# Nanobody mutations against a YopX domain protein

A phenylalanine on a strand, close to a histidine-bearing loop, marks this site on a YopX protein domain-containing protein from Paenibacillus. The binder is a nanobody. All structures and binding effects here are inferred by computation, not observed.

Target: MRGYRFRGKRLDNGEWVFGFGAFIWEDDGVKRAEIYSTCGVYDVDPETVGQYTGKKDEEKNEIFDGDKLYAPGNLDADLQYVGTVEWDDNDNRWEVASFHGRFEYIPDGCVVHGNRWDNPDLLGSEKV

Starting nanobody: EVQLVESGGGLVQAGGSLRLSCVASGITSGNDIMAWYRQPPGNERDWVATILGEEIGYADSVKGRFTVSRDNAKNTLYLQMNSLEPEDTATYYCWDVPYRIWGQGTLVTVSS

Predicted complex (target, then binder):
């Protein structure tokens, strides 16, 4: 079965669409993007196009480029921000990075709790 | 009340080893994301390593030479530093991410 491999925010309604293909191009210096799904082809914001990392979180949700990852802290009731999923072009790998460090892989034990486009301020006062 | 206390710093020859400790008091830090930073003389603090459970991320400059570990029974984070270079000279700090606290630091001086 072919799973979802790409996502983007639809230009017409702002909703996420998931598909098996993505096409990004420039038209007179303006970036444009489409997501190809079994239900159709959707125009999306090119800045939001992200790839499935191939890894699921502890709740079996697919982890995509730009997702924000959290893990239980003390007493399991508190979630702590681990980092945001990014592709590292220099070393061709998924990384999870924040202001307090980075992992050169997607750590185990995390859950997706937002993404960089829907939740730009989810981190609170994270500066050190 | 809530404190991190680093220790184990000192003077060491290039190529030598040191083990730093960071003891947490007033908190239970076992599941917290914790990090080691260092501040070379006259420079900004640089990230060294971060630990979450058994997952560890290292800065490129220390990878392969430094190892982080944690002893939850002692509420202590460790930094084993091997193959030390003069460029590793710095005050080393531990950081508890959820509590947003630093220790006072421990000075490591590596002579050539």
């Amino acid at each position: 079965m072919r799973g979802y491999r790409f996502r983007g925010k639809r230009l017409d309604n702002g909703e996420w669409v998931f598909g098996f293909g993505a096409f990004i191009w420039e038209d007179d210096g303006v970036k444009r993007a489409e997501i190809y799904s079994t239900c159709g082809v959707y125009d999306v914001d090119p800045e939001t196009v992200g790839q499935y990392t191939g890894k699921k979180d502890e709740e079996k949700n697919e982890i995509f480029d730009g997702d924000k990852l959290y893990a239980p802290g003390n007493l399991d009731a508190d979630l702590q921000y681990v980092g945001t999923v990014e592709w590292d072009d220099n070393d061709n790998r998924w990384e999870v990075a924040s202001f307090h460090g980075r992992f050169e892989y997607i750590p185990d034990g995390c859950v997706v709790h937002g993404n960089r486009w829907d939740n730009p301020d989810l981190l609170g006062s994270e500066k050190v | 009340e809530v404190q991190l206390v680093e220790s184990g710093g000192g003077l060491v020859q290039a190529g030598g080893s040191l083990r730093l400790s960071c003891v947490a008091s007033g908190i239970t830090s076992g599941n917290d994301i914790m990090a080691w930073y260092r501040q070379p003389p006259g420079n900004e603090r640089d990230w060294v390593a971060t630990i979450l459970g058994e997952e560890i991320g290292y800065a490129d400059s220390v990878k392969g030479r430094f190892t982080v570990s944690r002893d939850n029974a002692k509420n202590t984070l460790y930094l084993q530093m091997n193959s030390l270079e003069p460029e590793d000279t710095a005050t080393y700090y531990c950081w508890d991410v959820p509590y947003r606290i630093w220790g006072q630091g421990t000075l490591v001086t590596v002579s050539s």

Numbering runs sequentially along each chain, not by an antibody scheme. Each variant is made from the running best, initially the starting nanobody, and compared with it. Mutated residues are the binder's, and the partners they touch are the target's.

## The CDRs around Q80 and V82

Q: I33 in CDR1 packs against Q80, V82 and H100, and its backbone hydrogen-bonds to Q80. Does the I33T variant hold the target as well as before?

A: No, its predicted hold is far weaker, with no reliable pose. Smaller, polar threonine probably covers this patch poorly.

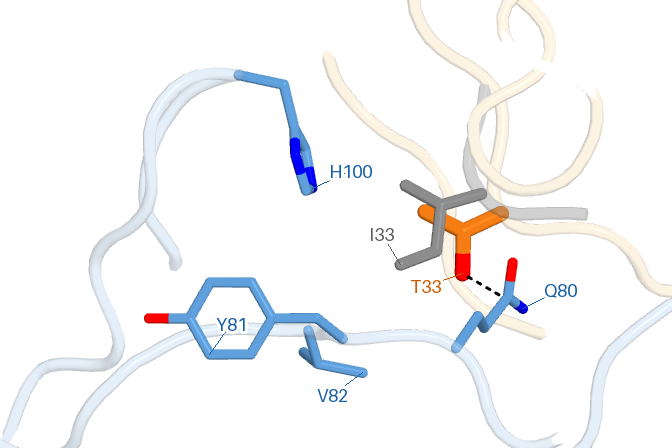
I33T near target Q80, V82 and H100, with the old side chain gray, the new one orange and target residues blue. Here and below, any dashes link polar atoms that lie close in one sampled model; a bond that most other predictions lack is treated as absent in the text.

Q: L52 in CDR2 rests against A71 and V82. Does L52Q tighten or loosen the modelled complex?

A: It loosens it greatly, leaving the pose uncertain. A polar amide is probably a poor match for these nonpolar side chains.

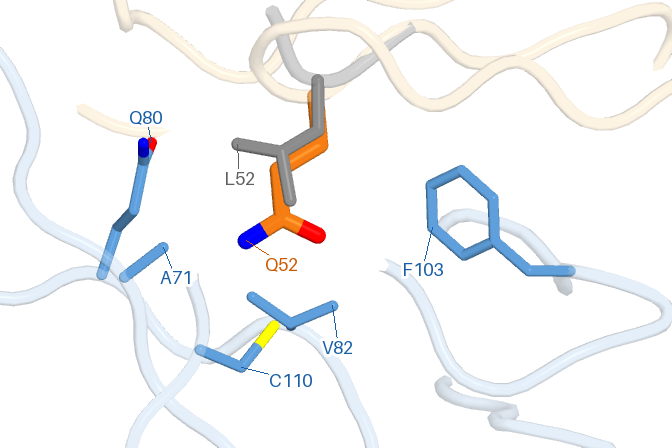
L52Q, laid onto the earlier pose, near target A71, V82 and F103.

Q: P98 in CDR3 packs against Q80. Is P98A deleterious to predicted binding?

A: No, it is roughly neutral. Alanine still meets Q80, so the ring seems dispensable, and binder K63 now packs against target E104. The running best keeps P98.

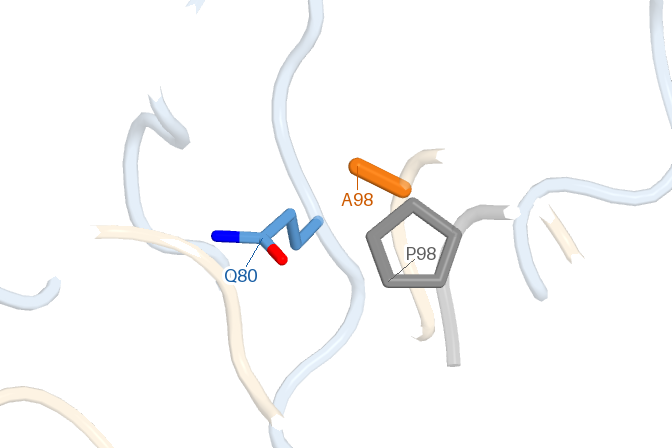
P98A beside target Q80.

## CDR2 between H100 and F103

Q: T50 hydrogen-bonds to the H100 backbone and touches F103. Could T50Y weaken the interaction?

A: Yes, a large weakening is predicted. No dependable pose emerges, perhaps because the aromatic ring lacks room.

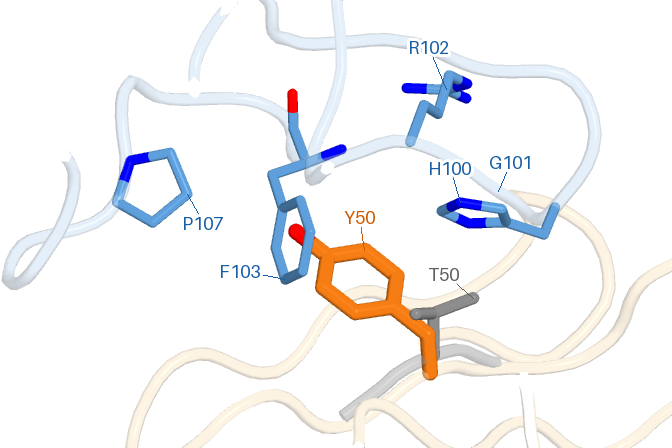
T50Y, laid onto the earlier pose, near target H100 and F103.

Q: With T50N replacing that same threonine, does the nanobody hold on as well?

A: Yes, and better, in the model. Asparagine keeps the backbone bond and F103 contact, adds a hydrogen bond to H100 itself and packs against G101. A compact amide seems to fit here. T50N joins the running best.

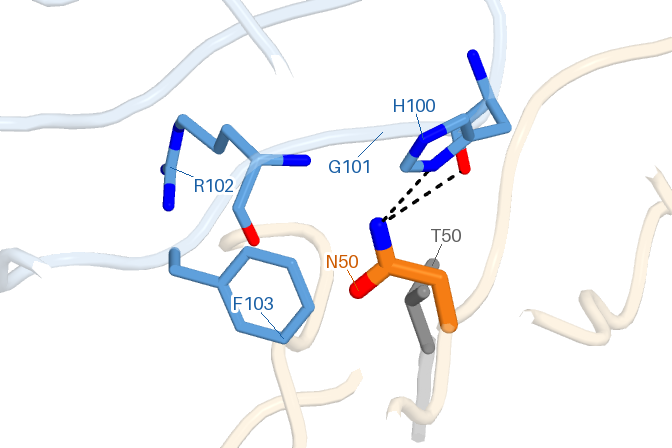
T50N near target H100, G101 and F103.

## CDR1 along the G73–N74 loop

Q: N31 lies against G73, and its backbone hydrogen-bonds to Q80. Does N31S tighten or loosen the computed complex?

A: It loosens it sharply, and the pose becomes unreliable. Serine may be too short to support this loop contact in the present design.

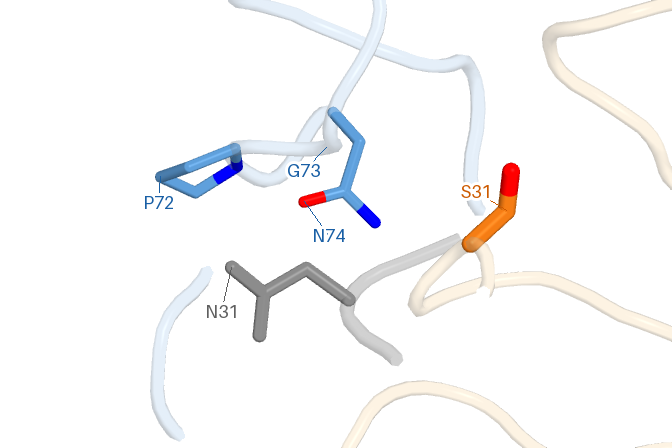
N31S, laid onto the earlier pose, near target P72, G73 and N74.

Q: D32 hydrogen-bonds to N74. Is D32N deleterious?

A: No, it is predicted to be advantageous. N32 packs against N74 and hydrogen-bonds with it through both backbones. Unlike aspartate, the amide can donate hydrogen bonds, which may explain the gain. Binder S29 also bonds to N74 as binder T28 lets go, and binder R100 forms a salt bridge with target E126. D32N is carried forward.

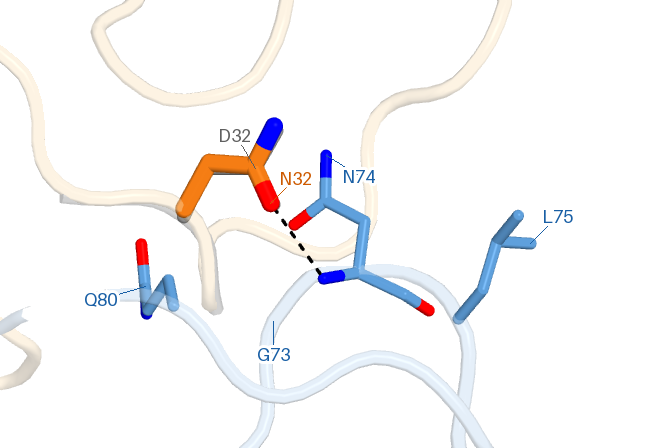
D32N near target G73, N74 and L75.

Q: N31 now packs against G73 and bonds to its backbone, while its own backbone bonds to N74 and Q80. Could N31S weaken the interaction in this setting?

A: Yes, the predicted weakening is large. Serine only grazes G73 and N74, and binder S29 and N32 each lose a hydrogen bond to N74. N31 seems to brace this arrangement of CDR1.

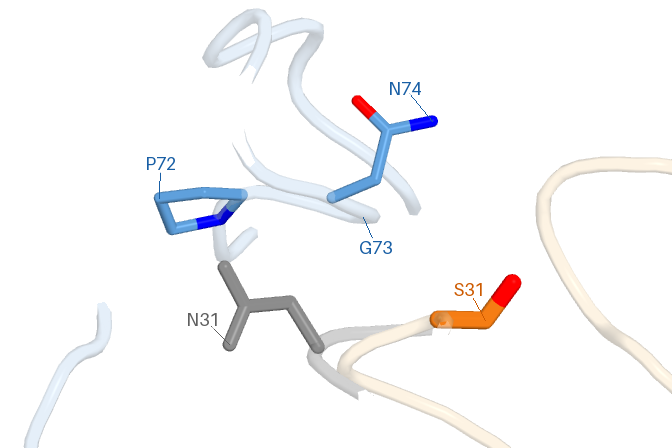
N31S near target P72, G73 and N74.

Q: N32 packs against and hydrogen-bonds with N74. Does the N32L variant hold on as well?

A: No, the model has it holding far less well, without a trustworthy pose. Leucine is similar in size, so losing side-chain hydrogen bonding is the likely cause.

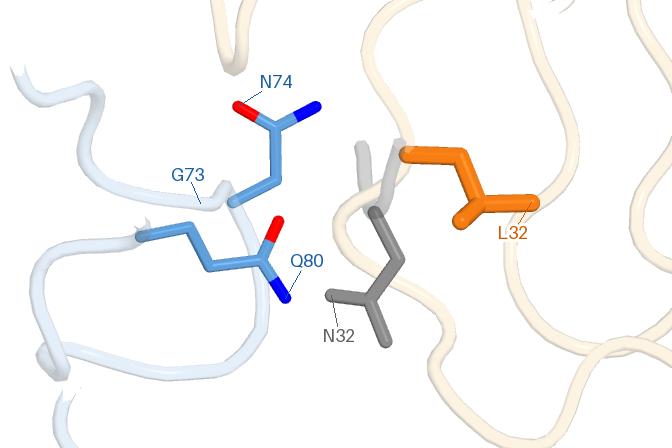
N32L near target G73, N74 and Q80.

## CDR1 and CDR2 across the site

Q: N31 engages G73, N74 and Q80, A35 in CDR1 brushes H100, and N50 bonds to H100 and touches F103. Do N31E, A35M and N50F together tighten or loosen the modelled complex?

A: They loosen it greatly, and no clear pose results. Phenylalanine may crowd position 50, as suspected for tyrosine, but the mutations cannot be judged separately.

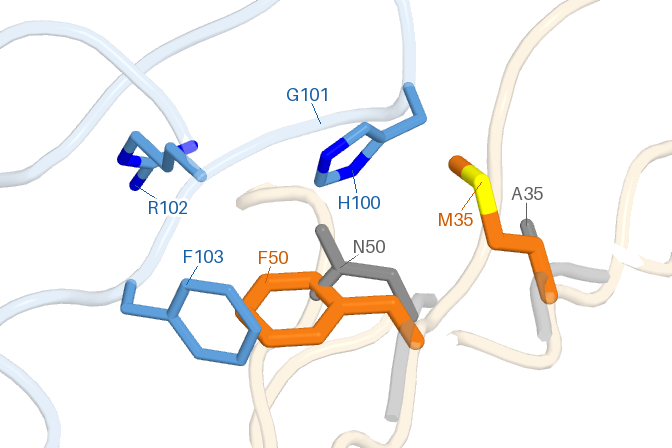
N50F and A35M, laid onto the earlier pose, near target H100, G101 and F103.

Q: E55 in CDR2 packs against F103, Y105 and P107, hydrogen-bonds to Y105 and sits near the like-charged D108. Is E55N deleterious?

A: No, it improves predicted binding. Asparagine retains the packing and the Y105 bond, and adds a bond to the D108 backbone. Relief of charge repulsion probably helps too. Elsewhere, binder K63 packs against target E104, and binder Y99 against target L75. The running best takes E55N.

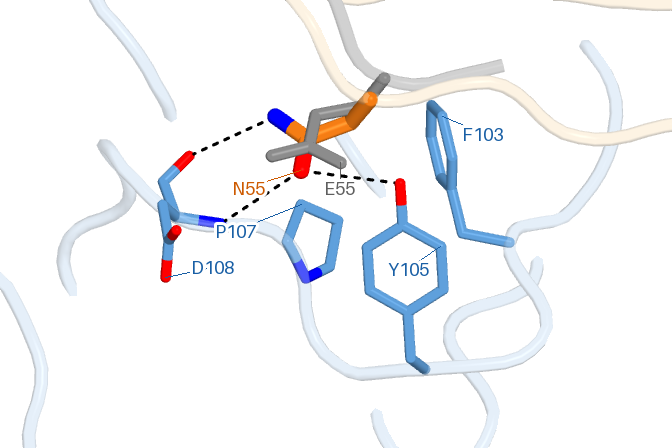
E55N near target F103, Y105, P107 and D108.

Q: Here N31 contacts G73, N74 and Q80, N50 packs against G101 and F103, and the backbone of I56 in CDR2 bonds to Y105. Could N31S, N50T and I56T together weaken the interaction?

A: Unlikely; they are expected to strengthen it, and all are carried forward. S31 only skims the loop, T50 touches F103, and T56 keeps the backbone bond. Binder N32 moves from N74 to bond with the P72 and G73 backbones. That new grip may explain why serine is now tolerated at 31, though no single mutation can take the credit.

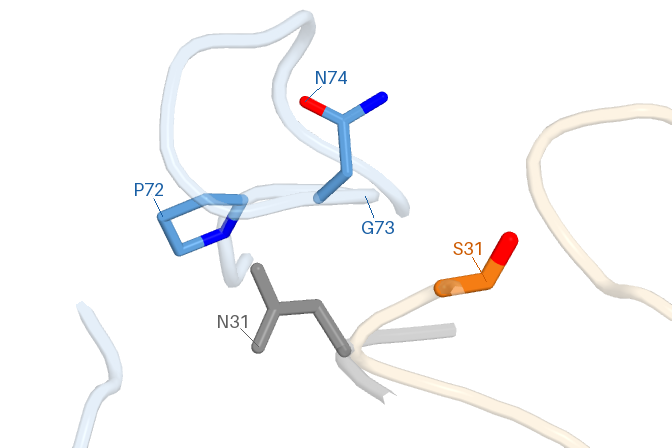
N31S beside target P72, G73 and N74.

Q: N32 bonds to P72 and G73, L52 packs against A71, V82, F103 and P107, and Y58 in CDR2 grazes R102. Does a variant with N32P, L52F and Y58R hold on as well?

A: No, its computed hold is much poorer and its pose unresolved. Proline cannot donate hydrogen bonds, phenylalanine adds bulk and arginine brings positive charge near R102; any could contribute.

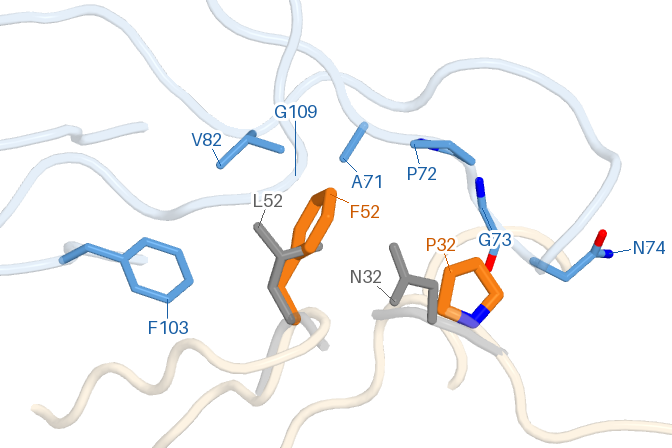
L52F and N32P, laid onto the earlier pose, near target A71, P72, G73, V82 and F103.

Q: Does L52R alone, replacing the leucine among A71, V82, F103 and P107, tighten or loosen the modelled complex?

A: It loosens it markedly. Arginine keeps only A71 and bonds to the P72 backbone. The pose shifts: binder I33 meets V82, but binder N32 loses P72 and G73. As with glutamine, a polar group seems ill suited to this hydrophobic patch.

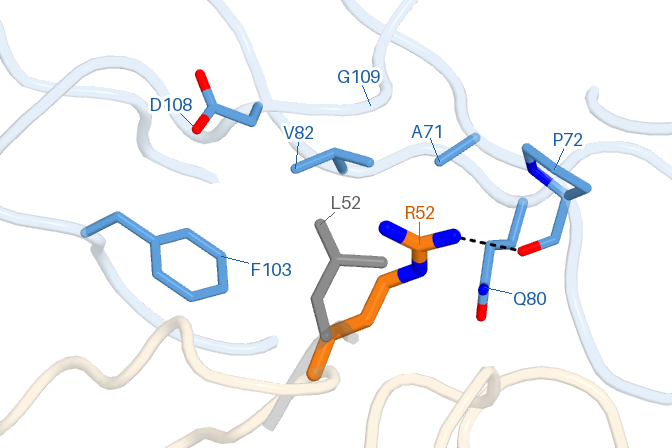
L52R near target A71, P72, V82 and F103.

Q: G30 in CDR1 brushes N74, N32 grips P72 and G73, and Y58 grazes R102. Is combining G30L, N32I and Y58D deleterious?

A: Yes, severely so in the prediction. The new side chains make only glancing contact, even D58 with oppositely charged R102. Binder I33 loses Q80, and binder L52 loses A71. Removing the amide at 32 is a plausible cause, but is not isolated here.

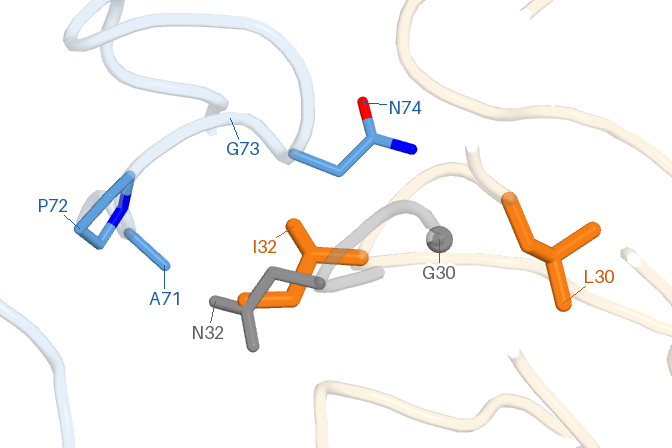
N32I and G30L near target P72, G73 and N74.

Q: N55 packs against F103, Y105 and P107 and bonds to the D108 backbone. G57 in CDR2 skims R102 and F103, and Y58 skims R102. Could N55S, G57T and Y58H weaken the interaction?

A: Yes, predicted binding falls steeply. S55 keeps only Y105, and H58 makes no lasting contact. T57 packs against R102 and F103 and bonds to the R102 backbone, but binder W47 and T50 lose their packing on R102 and F103, respectively. The gains apparently fail to offset the losses, though the blame cannot be divided.

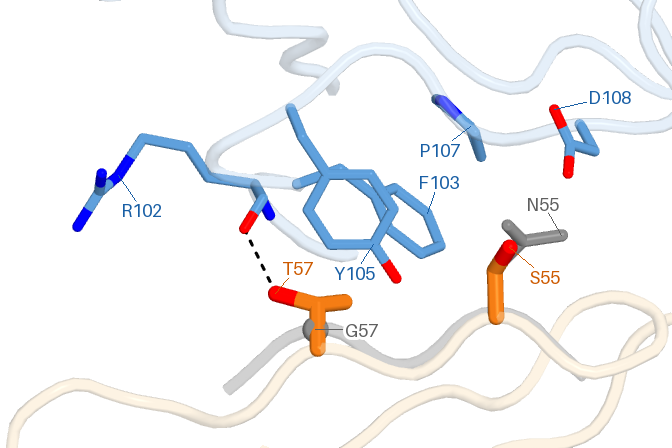
N55S and G57T near target R102, F103, Y105, P107 and D108.

## What this target wants

The best design overall carries N31S, D32N, E55N and I56T, with threonine restored at 50. It is predicted to bind far better than the start, and its interface is modelled with confidence.

Final nanobody: EVQLVESGGGLVQAGGSLRLSCVASGITSGSNIMAWYRQPPGNERDWVATILGENTGYADSVKGRFTVSRDNAKNTLYLQMNSLEPEDTATYYCWDVPYRIWGQGTLVTVSS

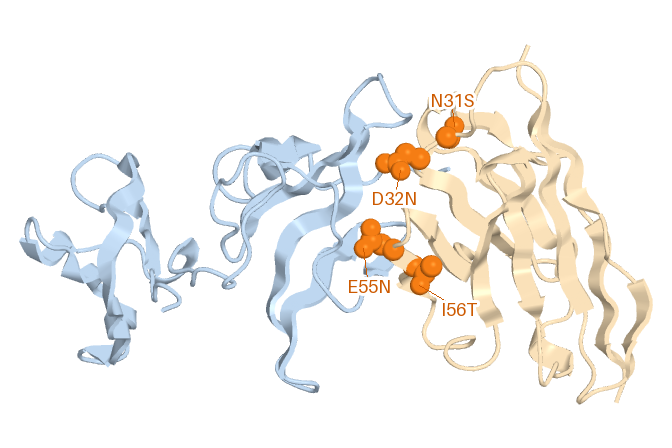
The final complex, with the target pale blue, the binder pale orange and side chains that differ from the start as orange spheres.

The predictions favor hydrophobic side chains at binder positions 33 and 52: isoleucine against target Q80, and leucine among target A71, V82, F103 and P107. They favor neutral amides at 32, for the target's P72–N74 loop, and at 55, beside target D108. Position 50 suits compact, polar threonine or asparagine, while 98 accepts proline or alanine.

The framework contributes too, though it goes untested. Binder Y37 and W47 hydrogen-bond to target H100, and binder D60 and K63 form salt bridges with target R102 and E104.

The predictions argue against threonine at 33, polar or charged groups at 52, aromatic rings at 50, nonpolar replacements at 32 and negative charge at 55. Position 31 depends on context: serine fares badly alone and appears in an improved design only alongside other mutations.